Designing a minibinder against the CWC27 cyclophilin domain

A tyrosine projects from a helix of the cyclophilin-type domain of CWC27, a peptidyl-prolyl isomerase from Eremothecium gossypii. A methionine, a glutamate and a glutamine follow it along the helix, and an arginine-rich loop lies nearby. This is the site for an 89-residue minibinder. The structures here are models, so every effect on binding is a prediction and none is a measurement.

Target sequence: ASGKCVLYTTKGELQIELWAKECPKTVRSFLQSIQDGKWDGIVLGKVAEDAVWAPAGLCACSAEINGRLRFNRRGLVGMAPGQDQPFFTLASRGELDGRAVVFGTLVGQSVYRLMEIAQGEVGDDGKTFVYPAEVRRAEVTIPYFDG

Starting binder: SDREELIRVLEEMERLLRRYQRDGYITDRDYEEFDRRELRAFLLIRRLFRAARAAGAGGAAIARIEALRDRLYSIGDDFQEVPDEADRQ

Structure prediction before any mutation:
């Protein structure tokens, strides 16, 4: 089954379902980064390119592009192959299909918490949040690796 | 009014949801339309709460806004749970 995790942020919980069958290496890296505590204390500091961005250096993205998984809505979790900076979509990003990996989605009420984060005041560059949401801790709730 | 617009937006989202539920598939265009309507509803709800708080509105007025927010959440939950043919593999 899919992996699941939660980011406990200052603006509420972001519950994420991960598509581990489709993107096993990327999902493994993402979940391991949570288990390693790498998400504890980071900020979701930037809004750019119709996405909210986590910091670079958290995890790795393998080239697991799946034609059935498309950047076709808000709330998707993505990363470019060879990069280490996950993002959460704020809108359809069809130009990323075939170029970036979609490996998960926000579920439940979490998309509205993402929308609230995205409404935050940005600085003079139009991208950097003045008062960014902080991930206080993160938790793997259903590990893919058990199956 | 903002309330009247919110109700119209929610009705349009419910129409898109019913189409998706009926068909088991949604086009990228309809997904984009749903996303736009969802953001608009979210922003209208924020504006309605702000106005109600500024006016010192009583509990009944607040409860009516909360009911519309709950309707939005229900539409979103149902949309996420539609069995999609692309997901059946």
């Amino acid at each position: 089954a899919s992996g699941k995790c939660v980011l406990y942020t200052t603006k509420g919980e972001l519950q994420i379902e991960l598509w581990a069958k489709e993107c096993p290496k990327t999902v493994r890296s993402f979940l391991q980064s949570i288990q390693d505590g790498k998400w504890d204390g980071i900020v979701l500091g930037k809004v750019a390119e119709d996405a909210v961005w986590a910091p670079a250096g958290l995890c790795a993205c393998s080239a697991e592009i799946n034609g059935r998984l498309r950047f076709n809505r808000r709330g998707l979790v993505g990363m470019a192959p060879g990069q280490d900076q996950p993002f959460f979509t704020l809108a359809s990003r069809g130009e990323l299909d075939g170029r970036a990996v979609v490996f998960g989605t926000l579920v439940g009420q979490s998309v509205y918490r993402l929308m609230e984060i995205a409404q935050g005041e940005v600085g003079d560059d139009g991208k950097t949040f003045v008062y960014p949401a902080e991930v206080r801790r993160a938790e793997v709730t259903i590990p893919y690796f058990d199956g | 009014s903002d309330r009247e617009e919110l109700i119209r937006v929610l009705e349009e989202m419910e129409r898109l949801l019913r189409r998706y539920q009926r068909d088991g598939y949604i086009t990228d265009r309809d997904y984009e339309e749903f996303d736009r309507r969802e953001l608009r509803a979210f922003l209208l709800i924020r504006r309605l709460f702000r106005a109600a708080r500024a006016a010192g509105a009583g509990g009944a007025a607040i409860a009516r806004i909360e009911a519309l927010r709950d309707r939005l959440y229900s539409i979103g939950d149902d949309f996420q749970e539609v069995p999609d043919e692309a997901d059946r593999q």

The tyrosine is target Y112, followed by M115, E116 and Q119, and the loop carries R68, R70, N72, R73 and R74. The binder's second helix spans both regions, with D28, Y31 and D35 facing the loop, E38 between R74 and Y112, and F42, L43 and R46 against the target helix. From the binder's third helix, L72 and Y73 also meet Y112. Each design is made from, and compared with, the best one so far, called the reference.

The first design combines Y31F, E38V and L39Q and is predicted to bind far worse than the start. In the binder's second helix, Y31 hydrogen-bonds to target R73, E38 pairs with R74 and hydrogen-bonds to Y112, and L39 only grazes R74 and M115. Phenylalanine lacks the hydroxyl and valine the charge, so lost polar contacts are a plausible cause. The model finds no reliable placement, however, and the blame cannot be divided.

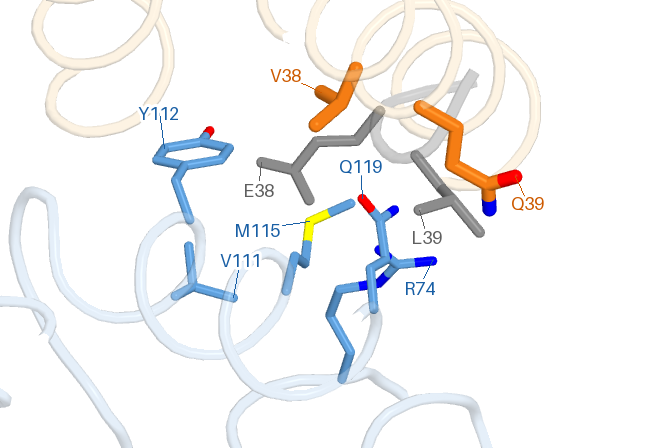
E38V and L39Q near target R74, Y112 and M115, with old side chains gray, new ones orange and target residues blue. These views use one predicted model apiece and draw its polar contacts as dashes; the text counts only contacts that most of the models share.

With F42H, the binder comes out ahead in the prediction. Binder F42 lies against target Y112, M115 and E116, and histidine keeps these contacts while adding a hydrogen bond to E116. A flat ring with a polar nitrogen seems to suit this partly greasy, partly charged patch. Elsewhere, binder D28 gains contact with target N72 and binder D84 pairs with R70, which may also contribute. This design becomes the reference.

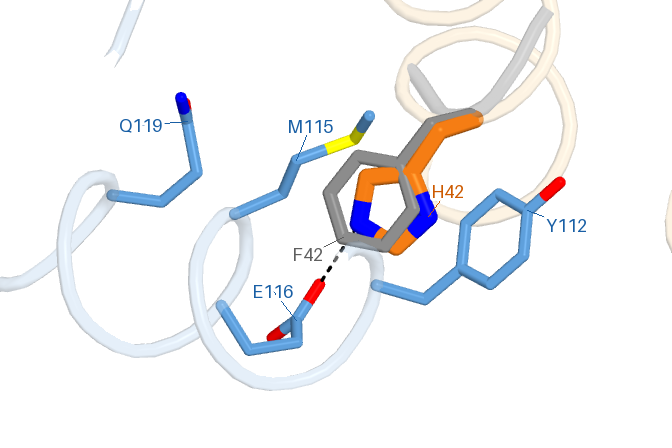
F42H beside target Y112, M115, E116 and Q119.

Three lysines, E32K, L39K and E85K, give a design that is far inferior by the score, with no dependable bound arrangement. In the reference, binder E32 and E85 merely brush target S92 and R70, while L39 rests on M115. The added positive charge may be repelled by the target's arginines, though no single lysine is tested alone.

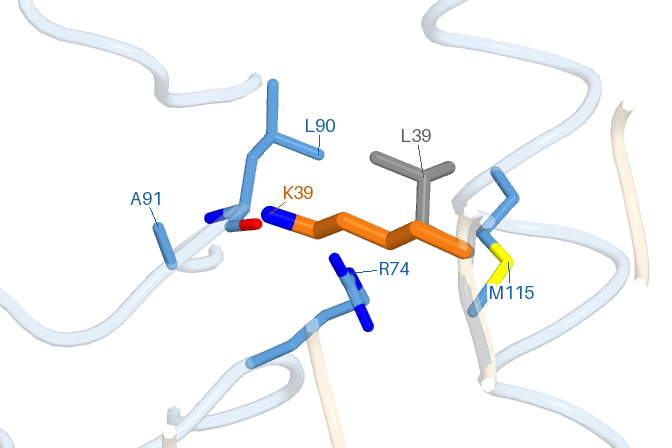
L39K laid onto the earlier pose, near target R74, L90, A91 and M115.

H42D, Y73L and D84R together are predicted to bind much worse, and the complex is left uncertain. The first replaces the ring that bonds to target E116 with a like charge. The second removes a ring lying on Q109 and Y112. The third, in the binder's terminal loop, turns the acidic partner of target R70 into another arginine. Any of these could be costly.

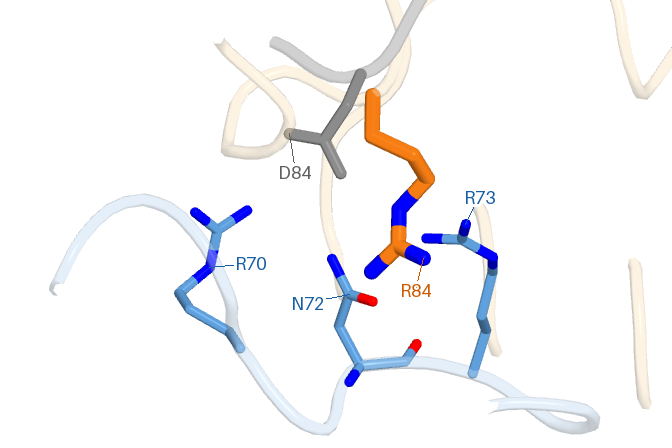
D84R laid onto the earlier pose, near target R70, N72 and R73.

Y73P alone falls far behind in the prediction. Binder Y73 covers target Q109 and Y112 from the third helix, and with proline the model cannot settle on a complex. Proline both removes the broad ring and lacks the backbone NH that a helix needs, so the loss may reflect a distorted binder as well as missing contact.

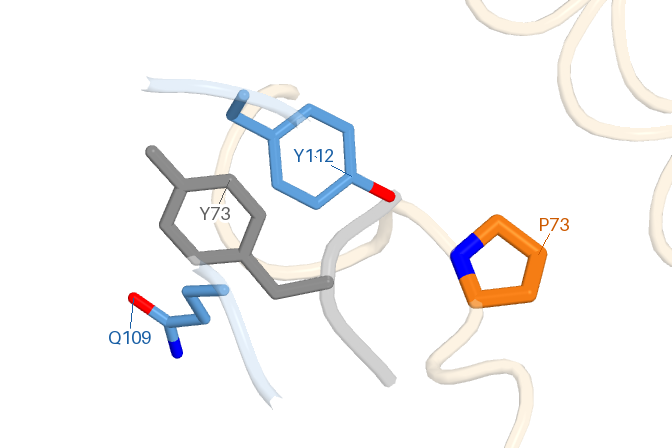
Y73P laid onto the earlier pose, beside target Q109 and Y112.

The design with Y31N is also far inferior by the score. Binder Y31 lies along target N72 and R73 and hydrogen-bonds to the arginine, whereas the variant has no convincing placement. Asparagine can form hydrogen bonds too, but it is short and favors helices less. The position probably benefits from the reach and surface of tyrosine.

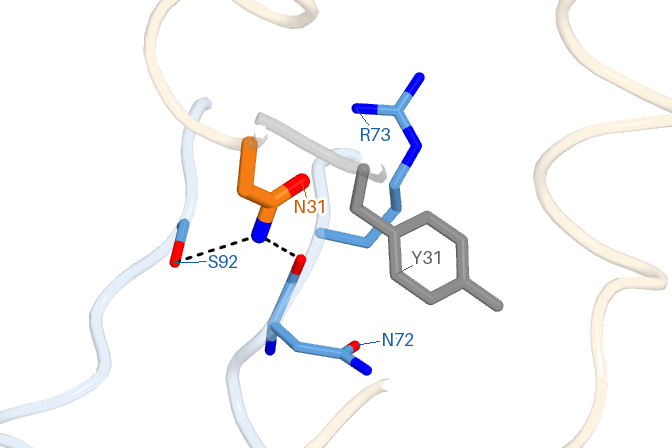
Y31N near target N72, R73 and S92.

Combining Y31M, D35E and Q80D makes the predicted binding far worse. Besides Y31, this alters binder D35, which nestles against target R73 and R74 with hydrogen bonds involving the backbone, and binder Q80, which bonds to the backbone of G108. Such bonds depend on exact geometry, which a longer or shorter side chain could upset. With no trustworthy complex to inspect, the individual effects remain unknown.

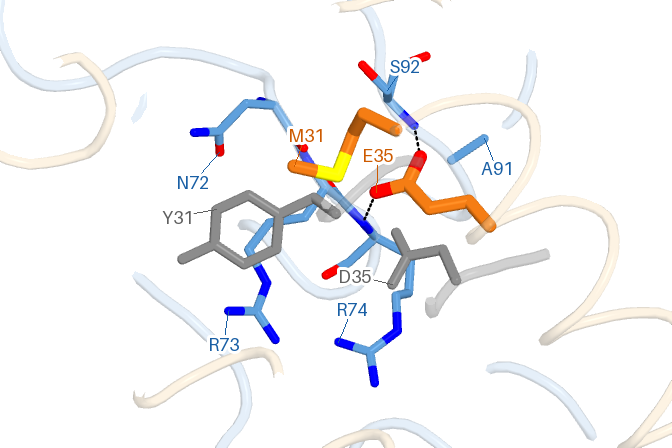
D35E and Y31M near target N72, R73, R74 and S92.

The design carrying E11R, H42F and D77I is superior by the score. Binder position 11, in the first helix, has no lasting target contact before or after. The restored F42 touches target M115 and E116, giving up histidine's hydrogen bond and its contact with Y112. In the third helix, D77 has no steady partner, but I77 settles against target G108. Glycine leaves backbone exposed for a nonpolar side chain to cover, a possible source of the gain, although nothing isolates it. All three substitutions enter the reference.

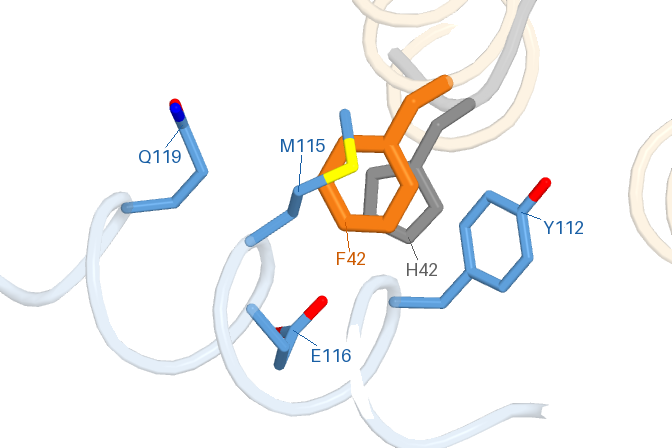
H42F beside target Y112, M115, E116 and Q119.

D28R is predicted to bind worse. Binder D28 forms a salt bridge with target R70, while arginine finds no steady partner, as might be expected of two positive groups. Farther along the helix, binder D35 loses its hold on target R74, and a new bond from binder Y31 to the R74 backbone apparently does not compensate.

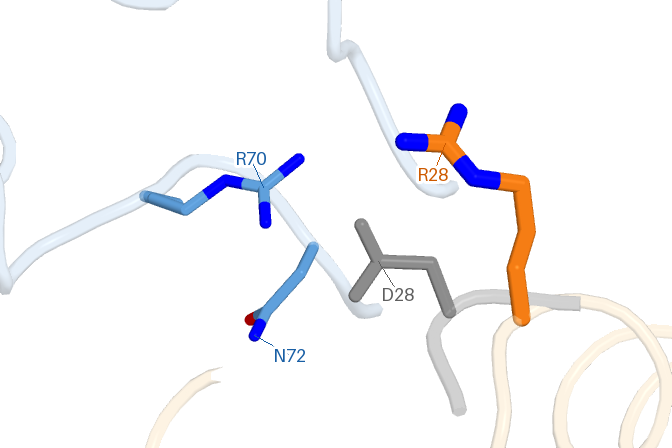
D28R near target R70 and N72.

With R46Q, the design comes out behind in the prediction. Binder R46 pairs with target E116 and lies against Q119, and the shorter, neutral glutamine keeps neither contact. Positive charge appears useful at this end of the second helix, where the target presents an acid.

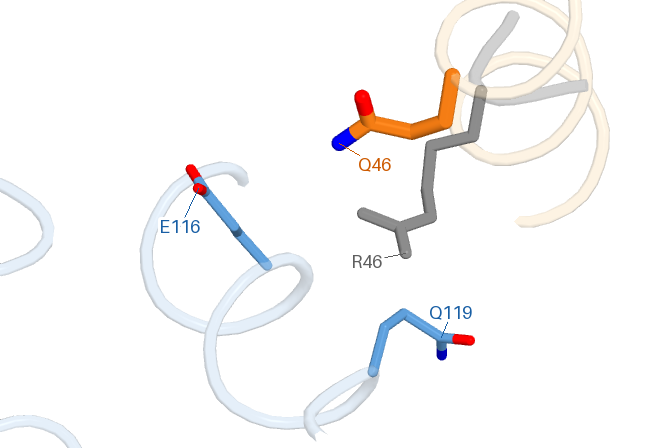
R46Q near target E116 and Q119.

L43T is far inferior by the score. Binder L43 leans on target Q119, which threonine no longer steadily reaches. Binder F42 picks up Q119 and binder L39 meets R74, but binder D35 loses its hydrogen bonds and packing with R74. Threonine is small and branched near the backbone, making it a poor helix former, so it may disturb how the whole helix sits.

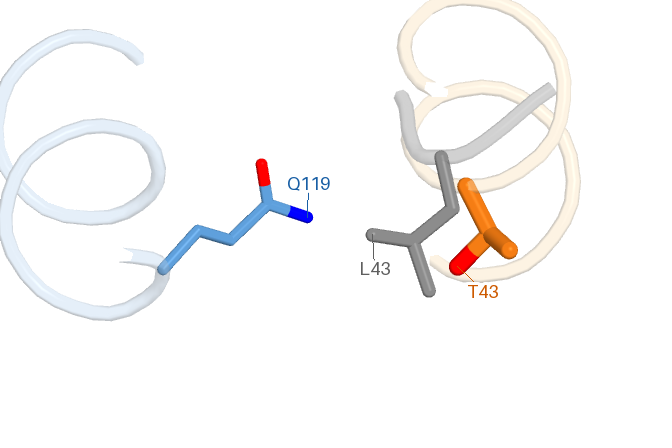
L43T beside target Q119.

F79H is predicted to bind better and is carried into the reference. Neither ring at this position in the binder's third helix makes steady contact with the target, and the only change at the interface is that binder Q80 stops packing against target G108. The contacts do not explain the gain.

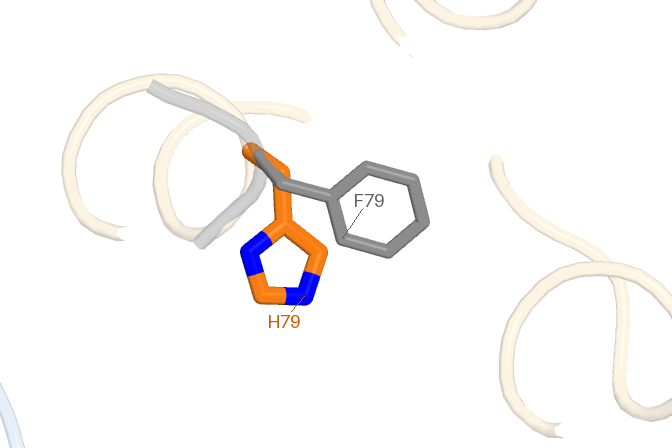
F79H, with no target residue close enough to be drawn.

F42T, L72W and A86I together land far behind in the prediction. In the reference, these binder positions touch target M115 and E116, Y112, and R68, respectively. The variant adopts a different pose, with T42 against target K4 and I142, W72 against S2, K4, E17 and I142, and I86 just skimming R74. These new contacts come from leaving the original arrangement, and which substitution drives the move is unclear.

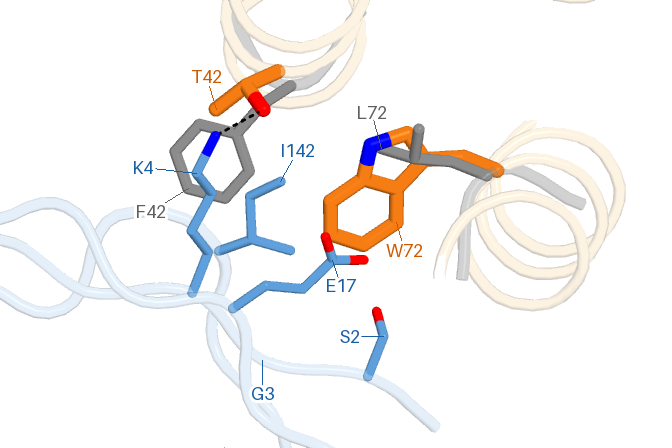
F42T and L72W near target S2, K4, E17 and I142, with the old binder laid onto the new pose.

E32D leaves the prediction essentially unchanged. Either acid at this position in the binder's second helix hydrogen-bonds to target S92, so the contact seems to tolerate a shorter side chain. The reference keeps E32.

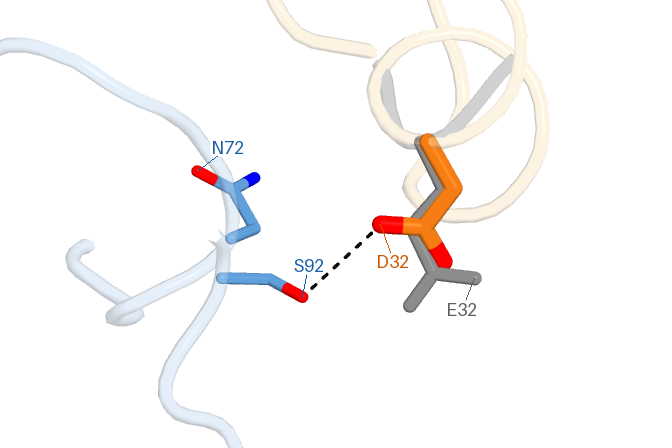
E32D near target N72 and S92.

The design with D35F is predicted to bind worse. Binder D35 touches target R73 and R74 and, in the current reference, holds R74 through both hydrogen bonds and a salt bridge. Phenylalanine still lies against the two arginines but makes none of those bonds, and binder E32 loses its bond to S92. Covering this loop seems to be worth less than matching its polar groups.

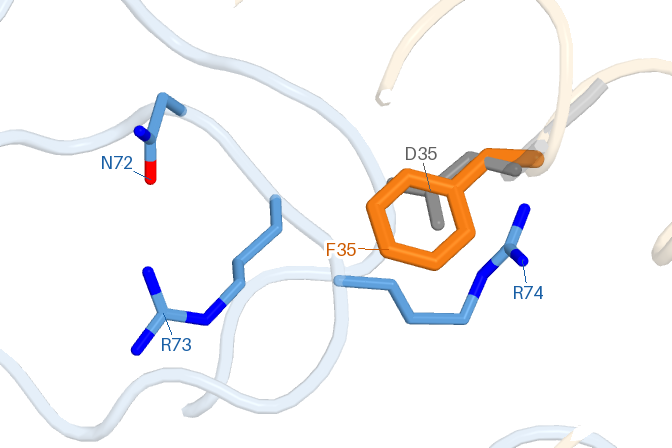
D35F against target N72, R73 and R74.

E38D proves far inferior by the score. Binder E38 links target R74 and Y112. Aspartate retains the hydrogen bond and packing with Y112 and touches M115, but loses the salt bridge to R74. The pose shifts, binder D35 trades its salt bridge with R74 for one with R73, and binder I77 leaves G108. The charge is the same, so glutamate's extra carbon is probably what lets it reach both partners.

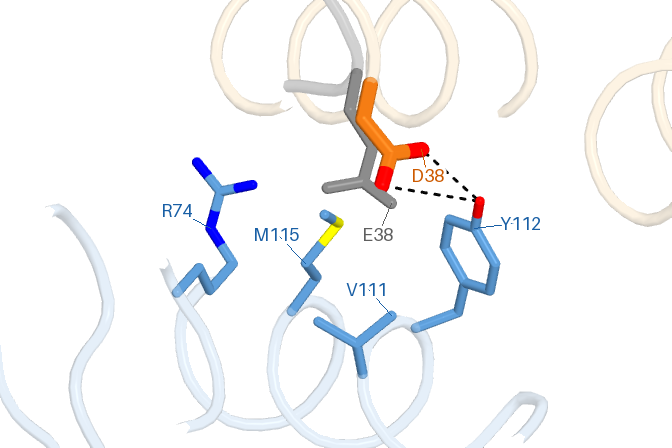
E38D among target R74, V111, Y112 and M115.

With L72M, the design comes out about level in the prediction. Methionine rests on target Y112 from the third helix much as leucine does, and the loss of a salt bridge between binder D84 and target R73 carries no evident cost. L72 stays in the reference.

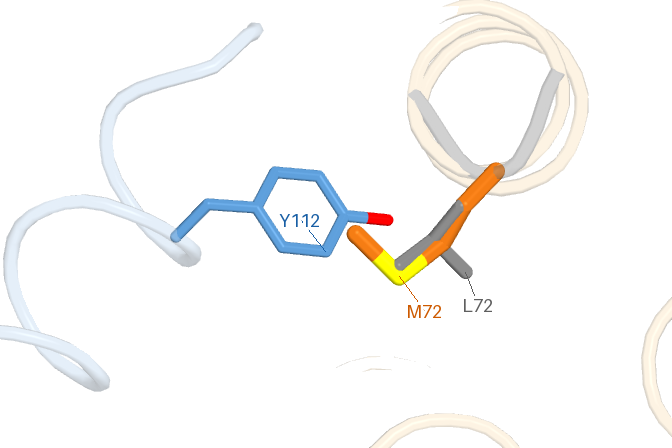
L72M beside target Y112.

L72Q is likewise predicted to bind about as well as the reference and is not adopted. Glutamine keeps the packing on target Y112 and adds a hydrogen bond to it through the binder's backbone. This position seems to need only a medium-sized side chain against the ring, polar or not.

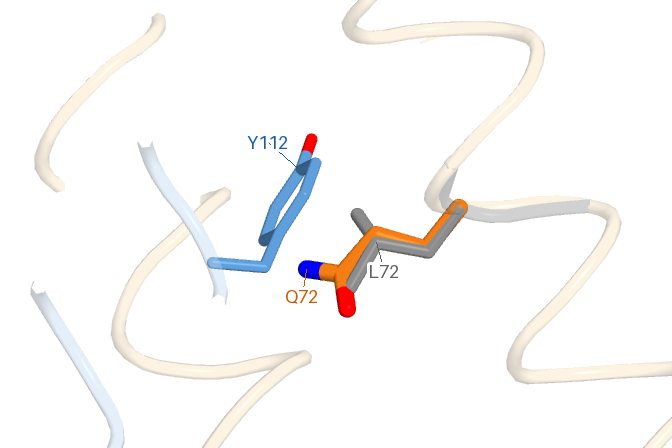
L72Q beside target Y112.

F42L comes out far behind in the prediction. Binder F42 spans target M115 and E116, whereas leucine touches only M115. The pose shifts, and the binder loses the contacts of L43 with Q119, R46 with E116 and E32 with S92. Since histidine also serves here, a flat ring appears to matter more than nonpolar character alone.

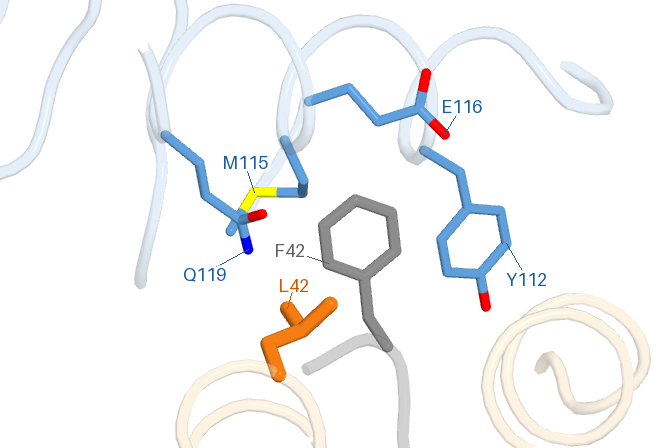
F42L near target Y112, M115, E116 and Q119.

The best design overall is the one completed by F79H, and it is predicted to bind far better than the start, with a confidently modeled interface. It differs from the start by E11R, D77I and F79H, position 42 having returned to phenylalanine. Of these three, only I77 makes steady contact with the target.

Final binder: SDREELIRVLREMERLLRRYQRDGYITDRDYEEFDRRELRAFLLIRRLFRAARAAGAGGAAIARIEALRDRLYSIGIDHQEVPDEADRQ

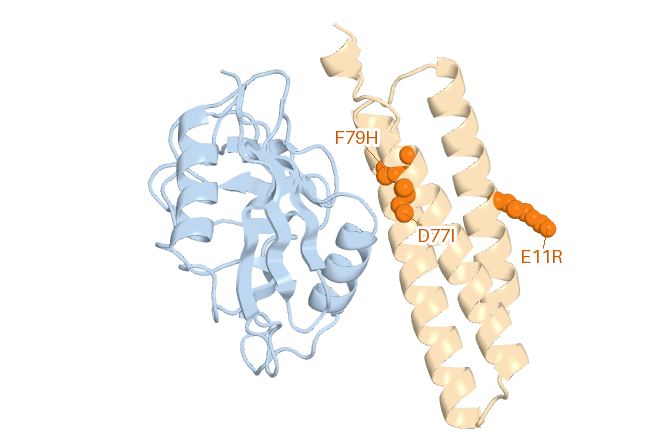
The final complex, with the target pale blue, the binder pale orange and side chains that differ from the start as orange spheres.

Against the target's arginine-rich loop, the predictions favor acids of the right length: D28 for R70, D35 for R74, and a full-length glutamate at binder position 38 to join R74 to Y112. They also favor keeping binder Y31 along N72 and R73. Binder D84 and D87 add salt bridges to this loop in the final model, though neither is tested alone.

Against the target helix, the predictions favor an aromatic ring at binder position 42 over M115 and E116, leucine at 43 against Q119, and arginine at 46 to pair with E116. Binder Y73 on Q109 and Y112 and I77 on G108 are worth keeping, on less direct evidence. There is room to vary position 32 between the two acids, and position 72 among leucine, methionine and glutamine. The changes to avoid are positive charge facing the arginine loop, a ring in place of D35, proline in the third helix, and smaller side chains at 31, 38, 43 or 46, along with loss of the ring at 42.